Q: The target is a bacterial cupin type-2 domain-containing protein, possibly just one domain of it. Its sequence is: MELEQIKQGLVSNVYHLTADKKGALHKHPDHDEIFYCIKGEGVGVLERGEIELSVGKVFIVPAGVMHTVRSSDEIYVASFLVPVVK

The starting binder is a nanobody: DVQLVESGGGLVQAGGSLRLSCAASGFTFSRFSMYWGRQAPGKGREWVSDINFNSRLIYYASSVKGRFTISRDNAKNTLYLQMNNLKPEDTALYYCVKIDFDPDAKDPYVWGQGTQVTVSS

Folding the sequences together gives this model.
């Protein structure tokens, strides 16, 4: 029943981040996280480096990986936490 | 180890200019955003400017916009701040700053030791 496990565990949010309100570094041990840039621009931040985010861009973070999202102005991102199933 | 070493501070009269530099080592400089912060006497730290890894995304605090210019040279691992039309209220210890991935750190940033800028009337 992998489909039902995924459906039950899927969480979505929208975050608004600004130059003054910086996202916290964090990780999700049991979920992949998918960010979609809705509006604005910024960077997805990983320990190895950053990638640029702009409207339509996707930033995918595997479970257990430290990350954050930052902007020099403002960015709106949708976030989808996708449960890791075996 | 991450090291951030600022230089270029000094005493200057109001209306003058200074150029700050930050030599960075211990990480892949060309892959990260960099920040300038400052702390005036008797005040808390404040953000001055930031620049992303490829210089496309740049921020200035409203108090310095139009007078300060941030830049970077990824080949030299160096961050810059050109400060023009300096005012007495720009007097502060200026810091080069980078995000810190230490999960145990209270402050998610690495700060250099700072370079003093003093602007006289």
């Amino acid at each position: 029943m992998e489909l039902e496990q995924i459906k039950q565990g899927l969480v979505s949010n929208v975050y608004h981040l600004t130059a003054d309100k910086k996202g916290a570094l964090h990780k999700h041990p049991d979920h992949d996280e998918i960010f979609y840039c809705i509006k604005g621009e910024g960077v997805g931040v990983l320990e190895r480096g950053e990638i640029e985010l702009s409207v339509g861009k996707v930033f995918i973070v595997p479970a257990g990986v430290m990350h954050t999202v930052r902007s020099s102005d403002e960015i709106y991102v949708a976030s989808f936490l996708v449960p890791v199933v075996k | 180890d991450v090291q951030l070493v600022e230089s270029g501070g000094g005493l200057v009269q109001a209306g003058g200019s200074l150029r700050l530099s930050c030599a960075a080592s211990g990480f892949t400089f060309s892959r990260f955003s960099m920040y300038w912060g400052r702390q005036a006497p008797g005040k808390g730290r404040e953000w001055v400017s930031d620049i992303n890894f490829n210089s496309r995304l740049i921020y200035y605090a409203s108090s310095v916009k139009g007078r300060f210019t941030i830049s970077r040279d990824n080949a030299k691992n160096t961050l810059y701040l050109q400060m023009n039309n300096l005012k007495p209220e720009d007097t502060a210890l200026y810091y080069c700053v980078k995000i810190d991935f230490d999960p145990d750190a209270k402050d998610p940033y690495v700060w250099g030791q700072g370079t003093q800028v003093t602007v006289s009337s």

Where does it sit on the target?

A: Mainly along strands, where the target's nonpolar V43 and V45 lie among the charged E41, E50, E52 and R70. Its loops contribute K22 and L25. Numbering runs sequentially along each chain, without an antibody scheme. All structures and binding effects here are predictions, not measurements.

Q: The first round makes F53W in CDR2. How does binding compare with the starting design?

A: It is predicted to be worse. The binder's F53 rests against target V43, E50, I51 and E52, while the tryptophan variant has no reliable placement. The larger ring may not fit there. The starting design remains the current lead.

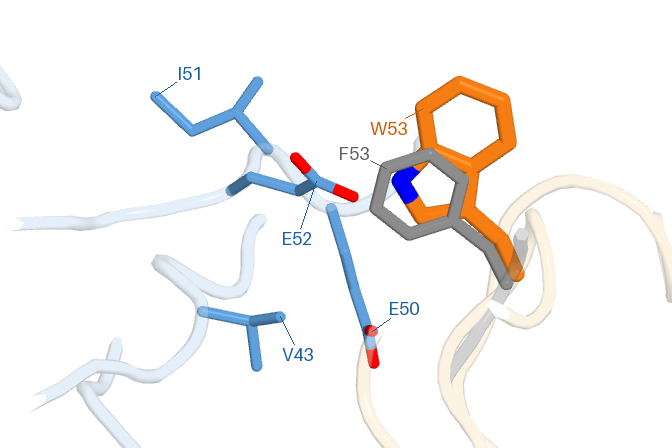
F53W beside target V43, E50, I51 and E52, with the old side chain gray, the new one orange and target residues blue. Throughout, dashed lines are the polar contacts of just the one model drawn; a bond that most other predictions lack is treated as absent in the text.

Q: Which binds more tightly, the current lead or a variant with R56Q and I99V?

A: The lead, by prediction. Its R56 forms salt bridges with target E41 and E52, and its I99, in CDR3, lies against target L25, V45 and R70. The variant's position is uncertain, and either the lost charge or the shorter nonpolar side chain could be responsible.

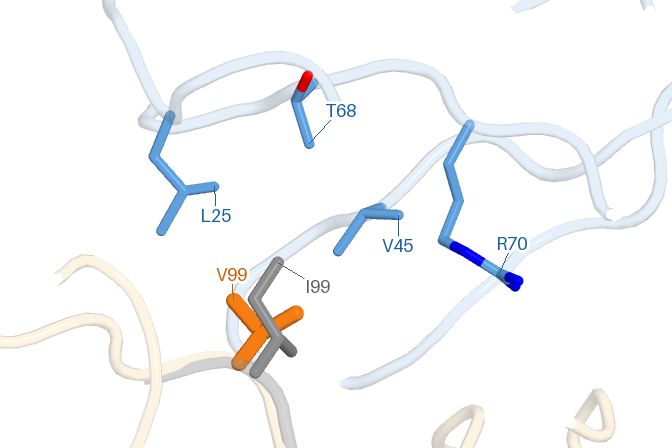
I99V with target L25, V45, T68 and R70.

Q: How does Y59R in CDR2 change affinity?

A: Predicted affinity is about the same, so the lead stays. Arginine keeps tyrosine's contacts with target A19 and S72 and adds a hydrogen bond to the S72 backbone. Meanwhile binder R56 loses its salt bridge to target E41, which may offset the gain.

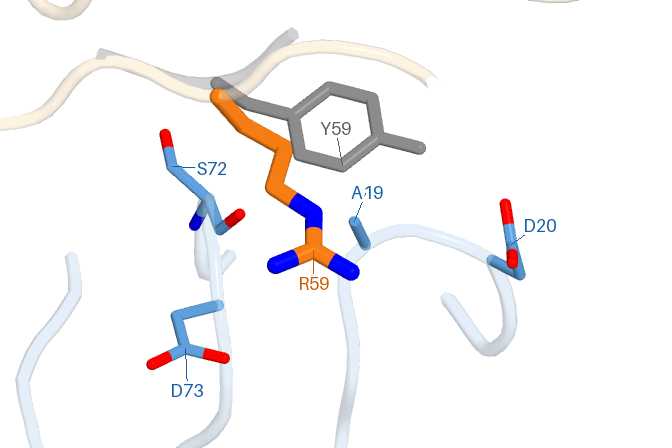
Y59R with target A19, D20, S72 and D73.

Q: After L57I, how does the binder compare with the lead?

A: It is expected to bind worse. The binder's L57, in CDR2, sits against target E41 and G42, and no dependable arrangement emerges with isoleucine. The two are the same size, so branching nearer the backbone may be the difficulty.

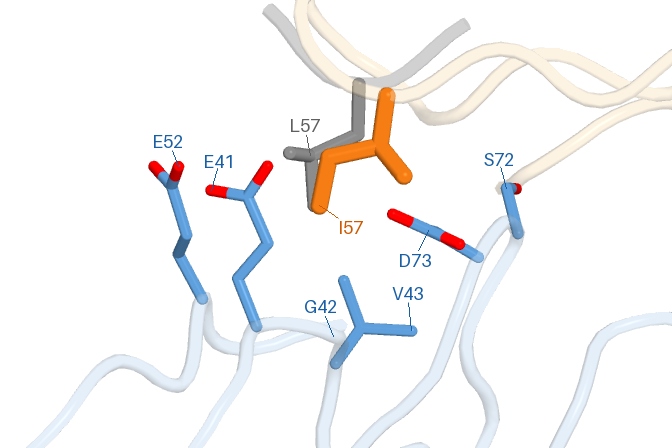
L57I with target E41, G42, V43, E52, S72 and D73.

Q: Compare N52E plus P103E with the lead. Which binds more tightly?

A: The variant is predicted to, and it becomes the current lead. In CDR2, binder N52 only grazes the target, whereas the new glutamate settles against target V43. In CDR3, P103 has no lasting contact, but E103 forms a salt bridge with target K27. Binder R56 also gains hydrogen bonds to the backbone of target G42 and L53, while binder L57 leaves G42. Both packing and charge pairing may help, but this round cannot separate them.

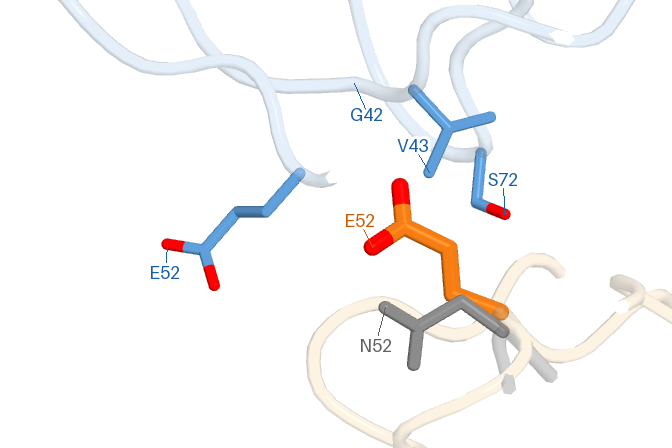
Binder N52E with target G42, V43, E52 and S72.

Q: What do F32Q and S33A in CDR1 do to affinity?

A: They sharply lower predicted affinity. Binder F32 lies along target R48 and G49, and binder S33 holds target E50 through backbone and side-chain hydrogen bonds. The variant has no convincing bound position. It loses a ring and a hydroxyl together, so neither can take the blame alone.

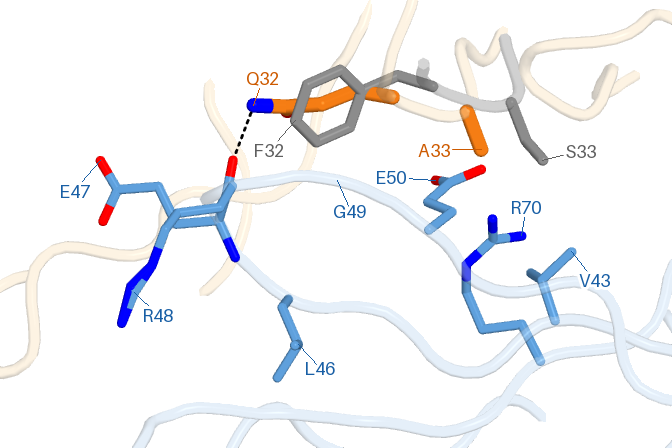
F32Q and S33A with nearby target residues, including R48, G49 and E50.

Q: Following I99L and K106P in CDR3, how does binding compare?

A: It is modelled as better, and both mutations carry forward. In the lead, I99 rests on target V45, while leucine reaches L25 and R70 instead. Binder D50 gains a salt bridge to target K22, and binder E52 and L57 meet target S72. Position 106 makes no steady contact either way. Leucine may fit better, or proline may stiffen the loop.

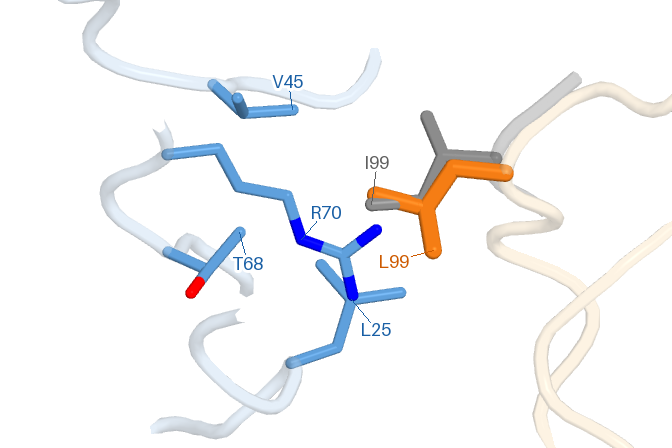
I99L with target L25, V45, T68 and R70.

Q: Which holds the target more tightly, the lead or its Y35E variant?

A: The lead, by a wide predicted margin. Its Y35, in CDR1, hydrogen-bonds to target R70, whereas glutamate pairs with target K22. Binder W47 gains contact with target A19, but binder E52 and L57 lose their packing against target S72. The new salt bridge apparently cannot replace what tyrosine provides.

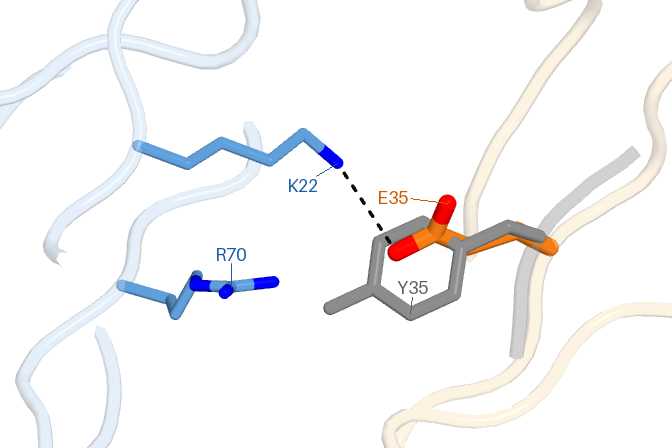
Y35E with target K22 and R70.

Q: How does Y35W with F101Y change affinity?

A: Computed affinity falls steeply. Besides the bond from binder Y35 to target R70, the lead has its CDR3 F101 nestled among target L25, V45, L46, E47 and M66. The variant cannot be placed reliably. Extra bulk at 35 or a hydroxyl in that largely nonpolar patch could each be costly.

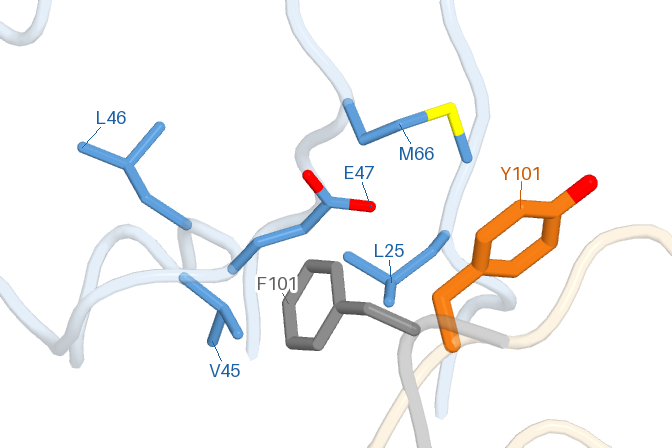
F101Y with target L25, V45, L46, E47 and M66.

Q: With F53Y and R56K, how does the binder compare?

A: It is predicted to bind comparably, so neither is kept. Tyrosine preserves the ring's contacts with target V43, E50 and I51 and adds a hydrogen bond to the target E52 backbone. Lysine retains the salt bridges to target E41 and E52 but lacks arginine's bonds to the G42 and L53 backbone. The gain and loss may balance.

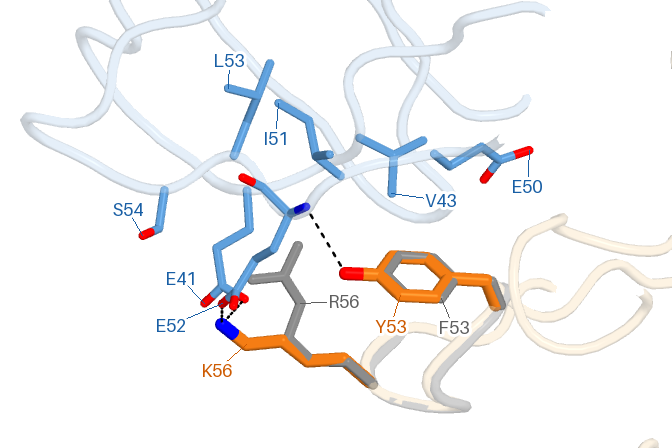
F53Y and R56K with target residues including E41, V43, E50, I51, E52 and L53.

Q: Between the lead and a variant with binder mutations E52T and L99I, which binds more tightly?

A: The lead is expected to. Its E52 lies against target G42, V43 and S72 and hydrogen-bonds to the S72 backbone, while threonine only brushes V43 and S72. Isoleucine returns to target V45, leaving L25 and R70. The bonds from binder Y35, D50 and R56 to target R70, K22 and G42, respectively, also disappear. Either mutation could contribute.

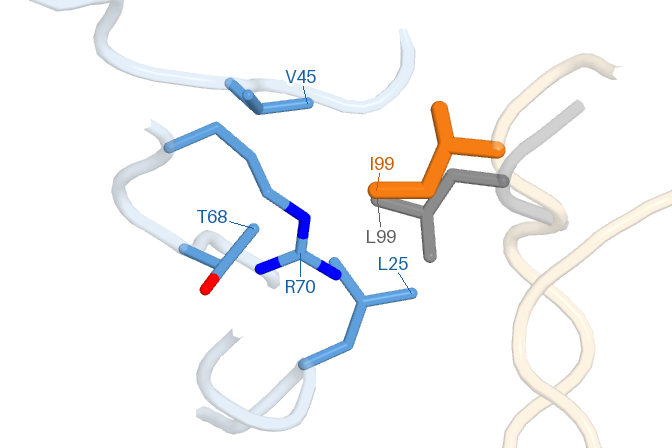
L99I with target L25, V45, T68 and R70.

Q: What does Y109D in CDR3 do to affinity?

A: It is predicted to lower it greatly. Binder Y109 hydrogen-bonds to target R70, and the variant finds no trustworthy placement. Aspartate complements arginine's charge, but it may be too short to stand in for tyrosine, and it has no ring to pack.

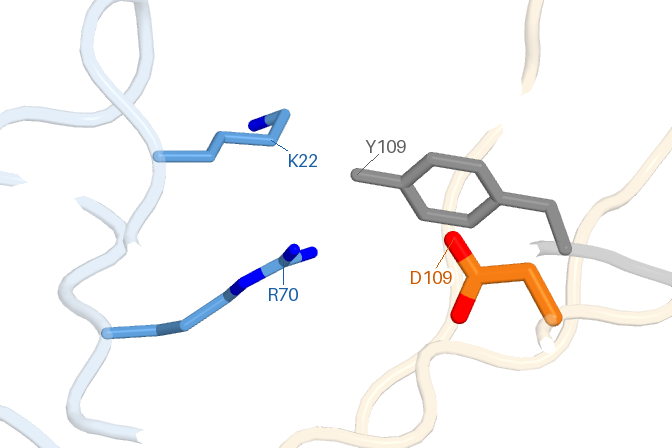
Y109D laid onto the earlier design's pose, with target K22 and R70.

Q: Following R31Y and F101Y, how does binding compare with the lead?

A: It is computed to be far worse. In CDR1, position 31 keeps its backbone hydrogen bond with target E50 but loses contact with G49. Binder Y101 still touches target L25 and E47 but gives up V45, L46 and M66. Binder E52 also stops packing against target S72, and binder Y59 loses a hydrogen bond to target D20. The hydroxyl at 101 again looks suspect, though neither round tests it alone.

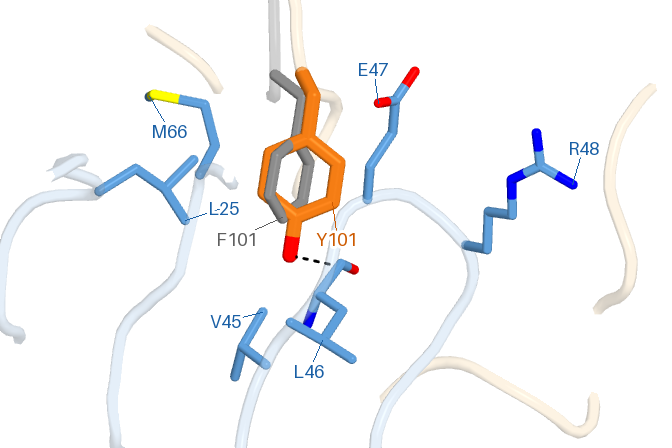
F101Y with target L25, V45, L46, E47, R48 and M66.

Q: Compare the binder's E52T alone with the lead. Which is tighter?

A: The lead, and the predicted gap is large. Threonine again only skims target V43 and S72, losing glutamate's packing and its bond to the S72 backbone. Binder D50 loses its salt bridge to target K22, and binder R56 its bonds to target E41 and G42. This suggests that the longer glutamate supports neighbouring CDR2 contacts as well as its own.

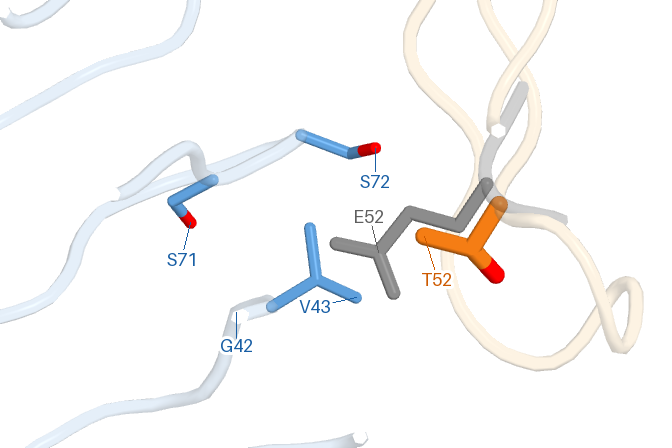
Binder E52T with target G42, V43, S71 and S72.

Q: How does D100N in CDR3 change affinity?

A: It raises predicted affinity, and the variant becomes the current lead. Both side chains hardly reach target L25, and binder E52 and L57 lose their packing against target S72. The mutation removes a negative charge, but the contacts do not explain the gain.

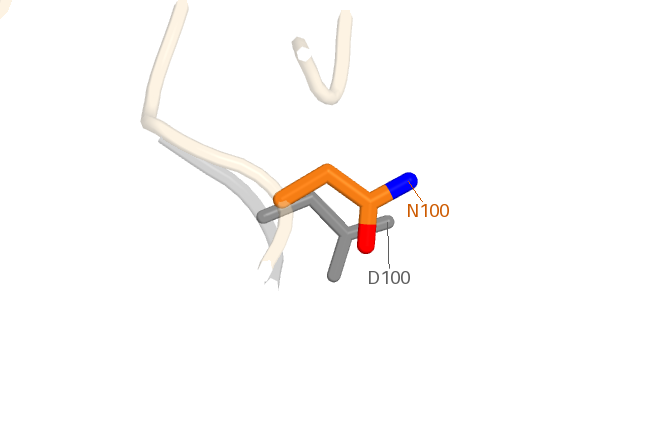
D100N, with no target residue close enough to be drawn.

Q: After S33R and Y109F, how does the binder compare?

A: It is expected to bind far worse, with no clear bound arrangement. In the lead, S33 hydrogen-bonds to target E50, and Y109 both bonds to and rests against target R70. Each mutation removes a bonding hydroxyl, and arginine may also be too large for serine's place, despite the nearby acid.

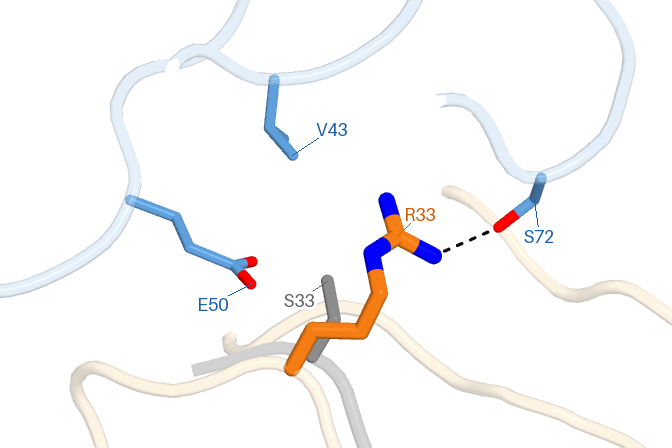
S33R with target V43, E50 and S72.

Q: Which binds more tightly, the lead or a variant with binder mutations S33G and D50G?

A: The predictions strongly favor the lead, and leave the variant's position unresolved. The glycines remove the serine hydroxyl that bonds to target E50 and the CDR2 carboxylate that pairs with target K22. Either loss, or a looser backbone, could account for it.

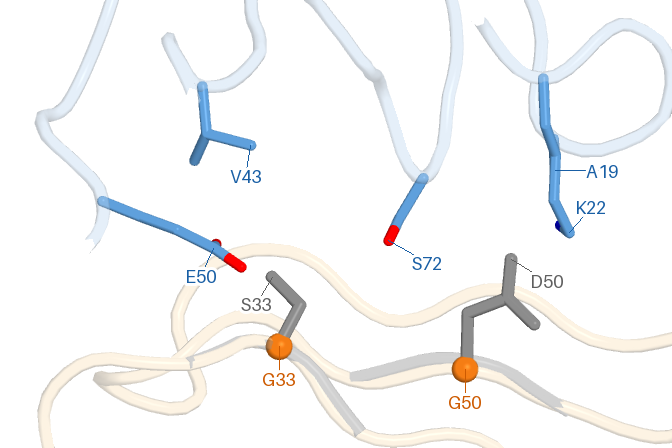
S33G and D50G laid onto the earlier design's pose, with target A19, K22, V43, E50 and S72.

Q: Which design is best overall?

A: The one carrying N52E, I99L, D100N, P103E and K106P. It is predicted to bind far better than the start, with a confidently modelled interface. Its sequence is: DVQLVESGGGLVQAGGSLRLSCAASGFTFSRFSMYWGRQAPGKGREWVSDIEFNSRLIYYASSVKGRFTISRDNAKNTLYLQMNNLKPEDTALYYCVKLNFDEDAPDPYVWGQGTQVTVSS

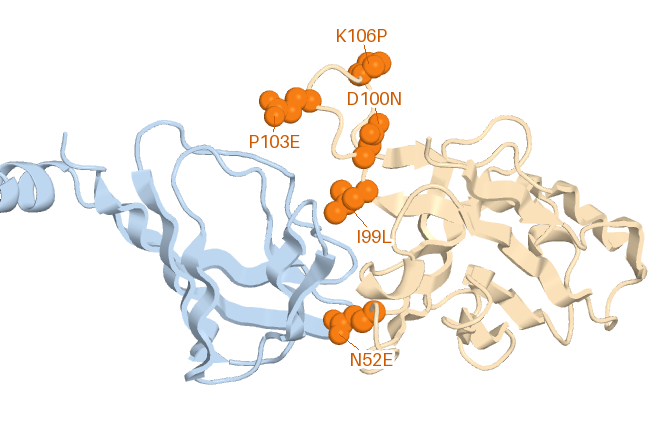
The final complex, with the target pale blue, the binder pale orange and side chains that differ from the start as orange spheres.

Q: What does this target want from a binder?

A: The predictions favor closely fitted nonpolar side chains: binder F53 against target V43 and I51, F101 against target L25, V45 and L46, and L99 against target L25 and R70. Around these, they favor complementary charges, with a long basic residue at 56 for target E41 and E52, and acids at 50 and 103 for target K22 and K27. They also favor glutamate over threonine at binder 52, serine at 33 for target E50, and tyrosines at 35 and 109 for target R70. Asparagine is preferred to aspartate at 100, for unclear reasons. Y59R is tolerated, as is F53Y together with R56K.

They disfavor tryptophan at 53, isoleucine at 57 and acids in place of Y35 or Y109, even with a positive target residue nearby. Replacing S33 or adding a hydroxyl to F101 also looks risky, although that evidence, like the support for binder positions 50, 56, 99 and 103, comes only from paired mutations.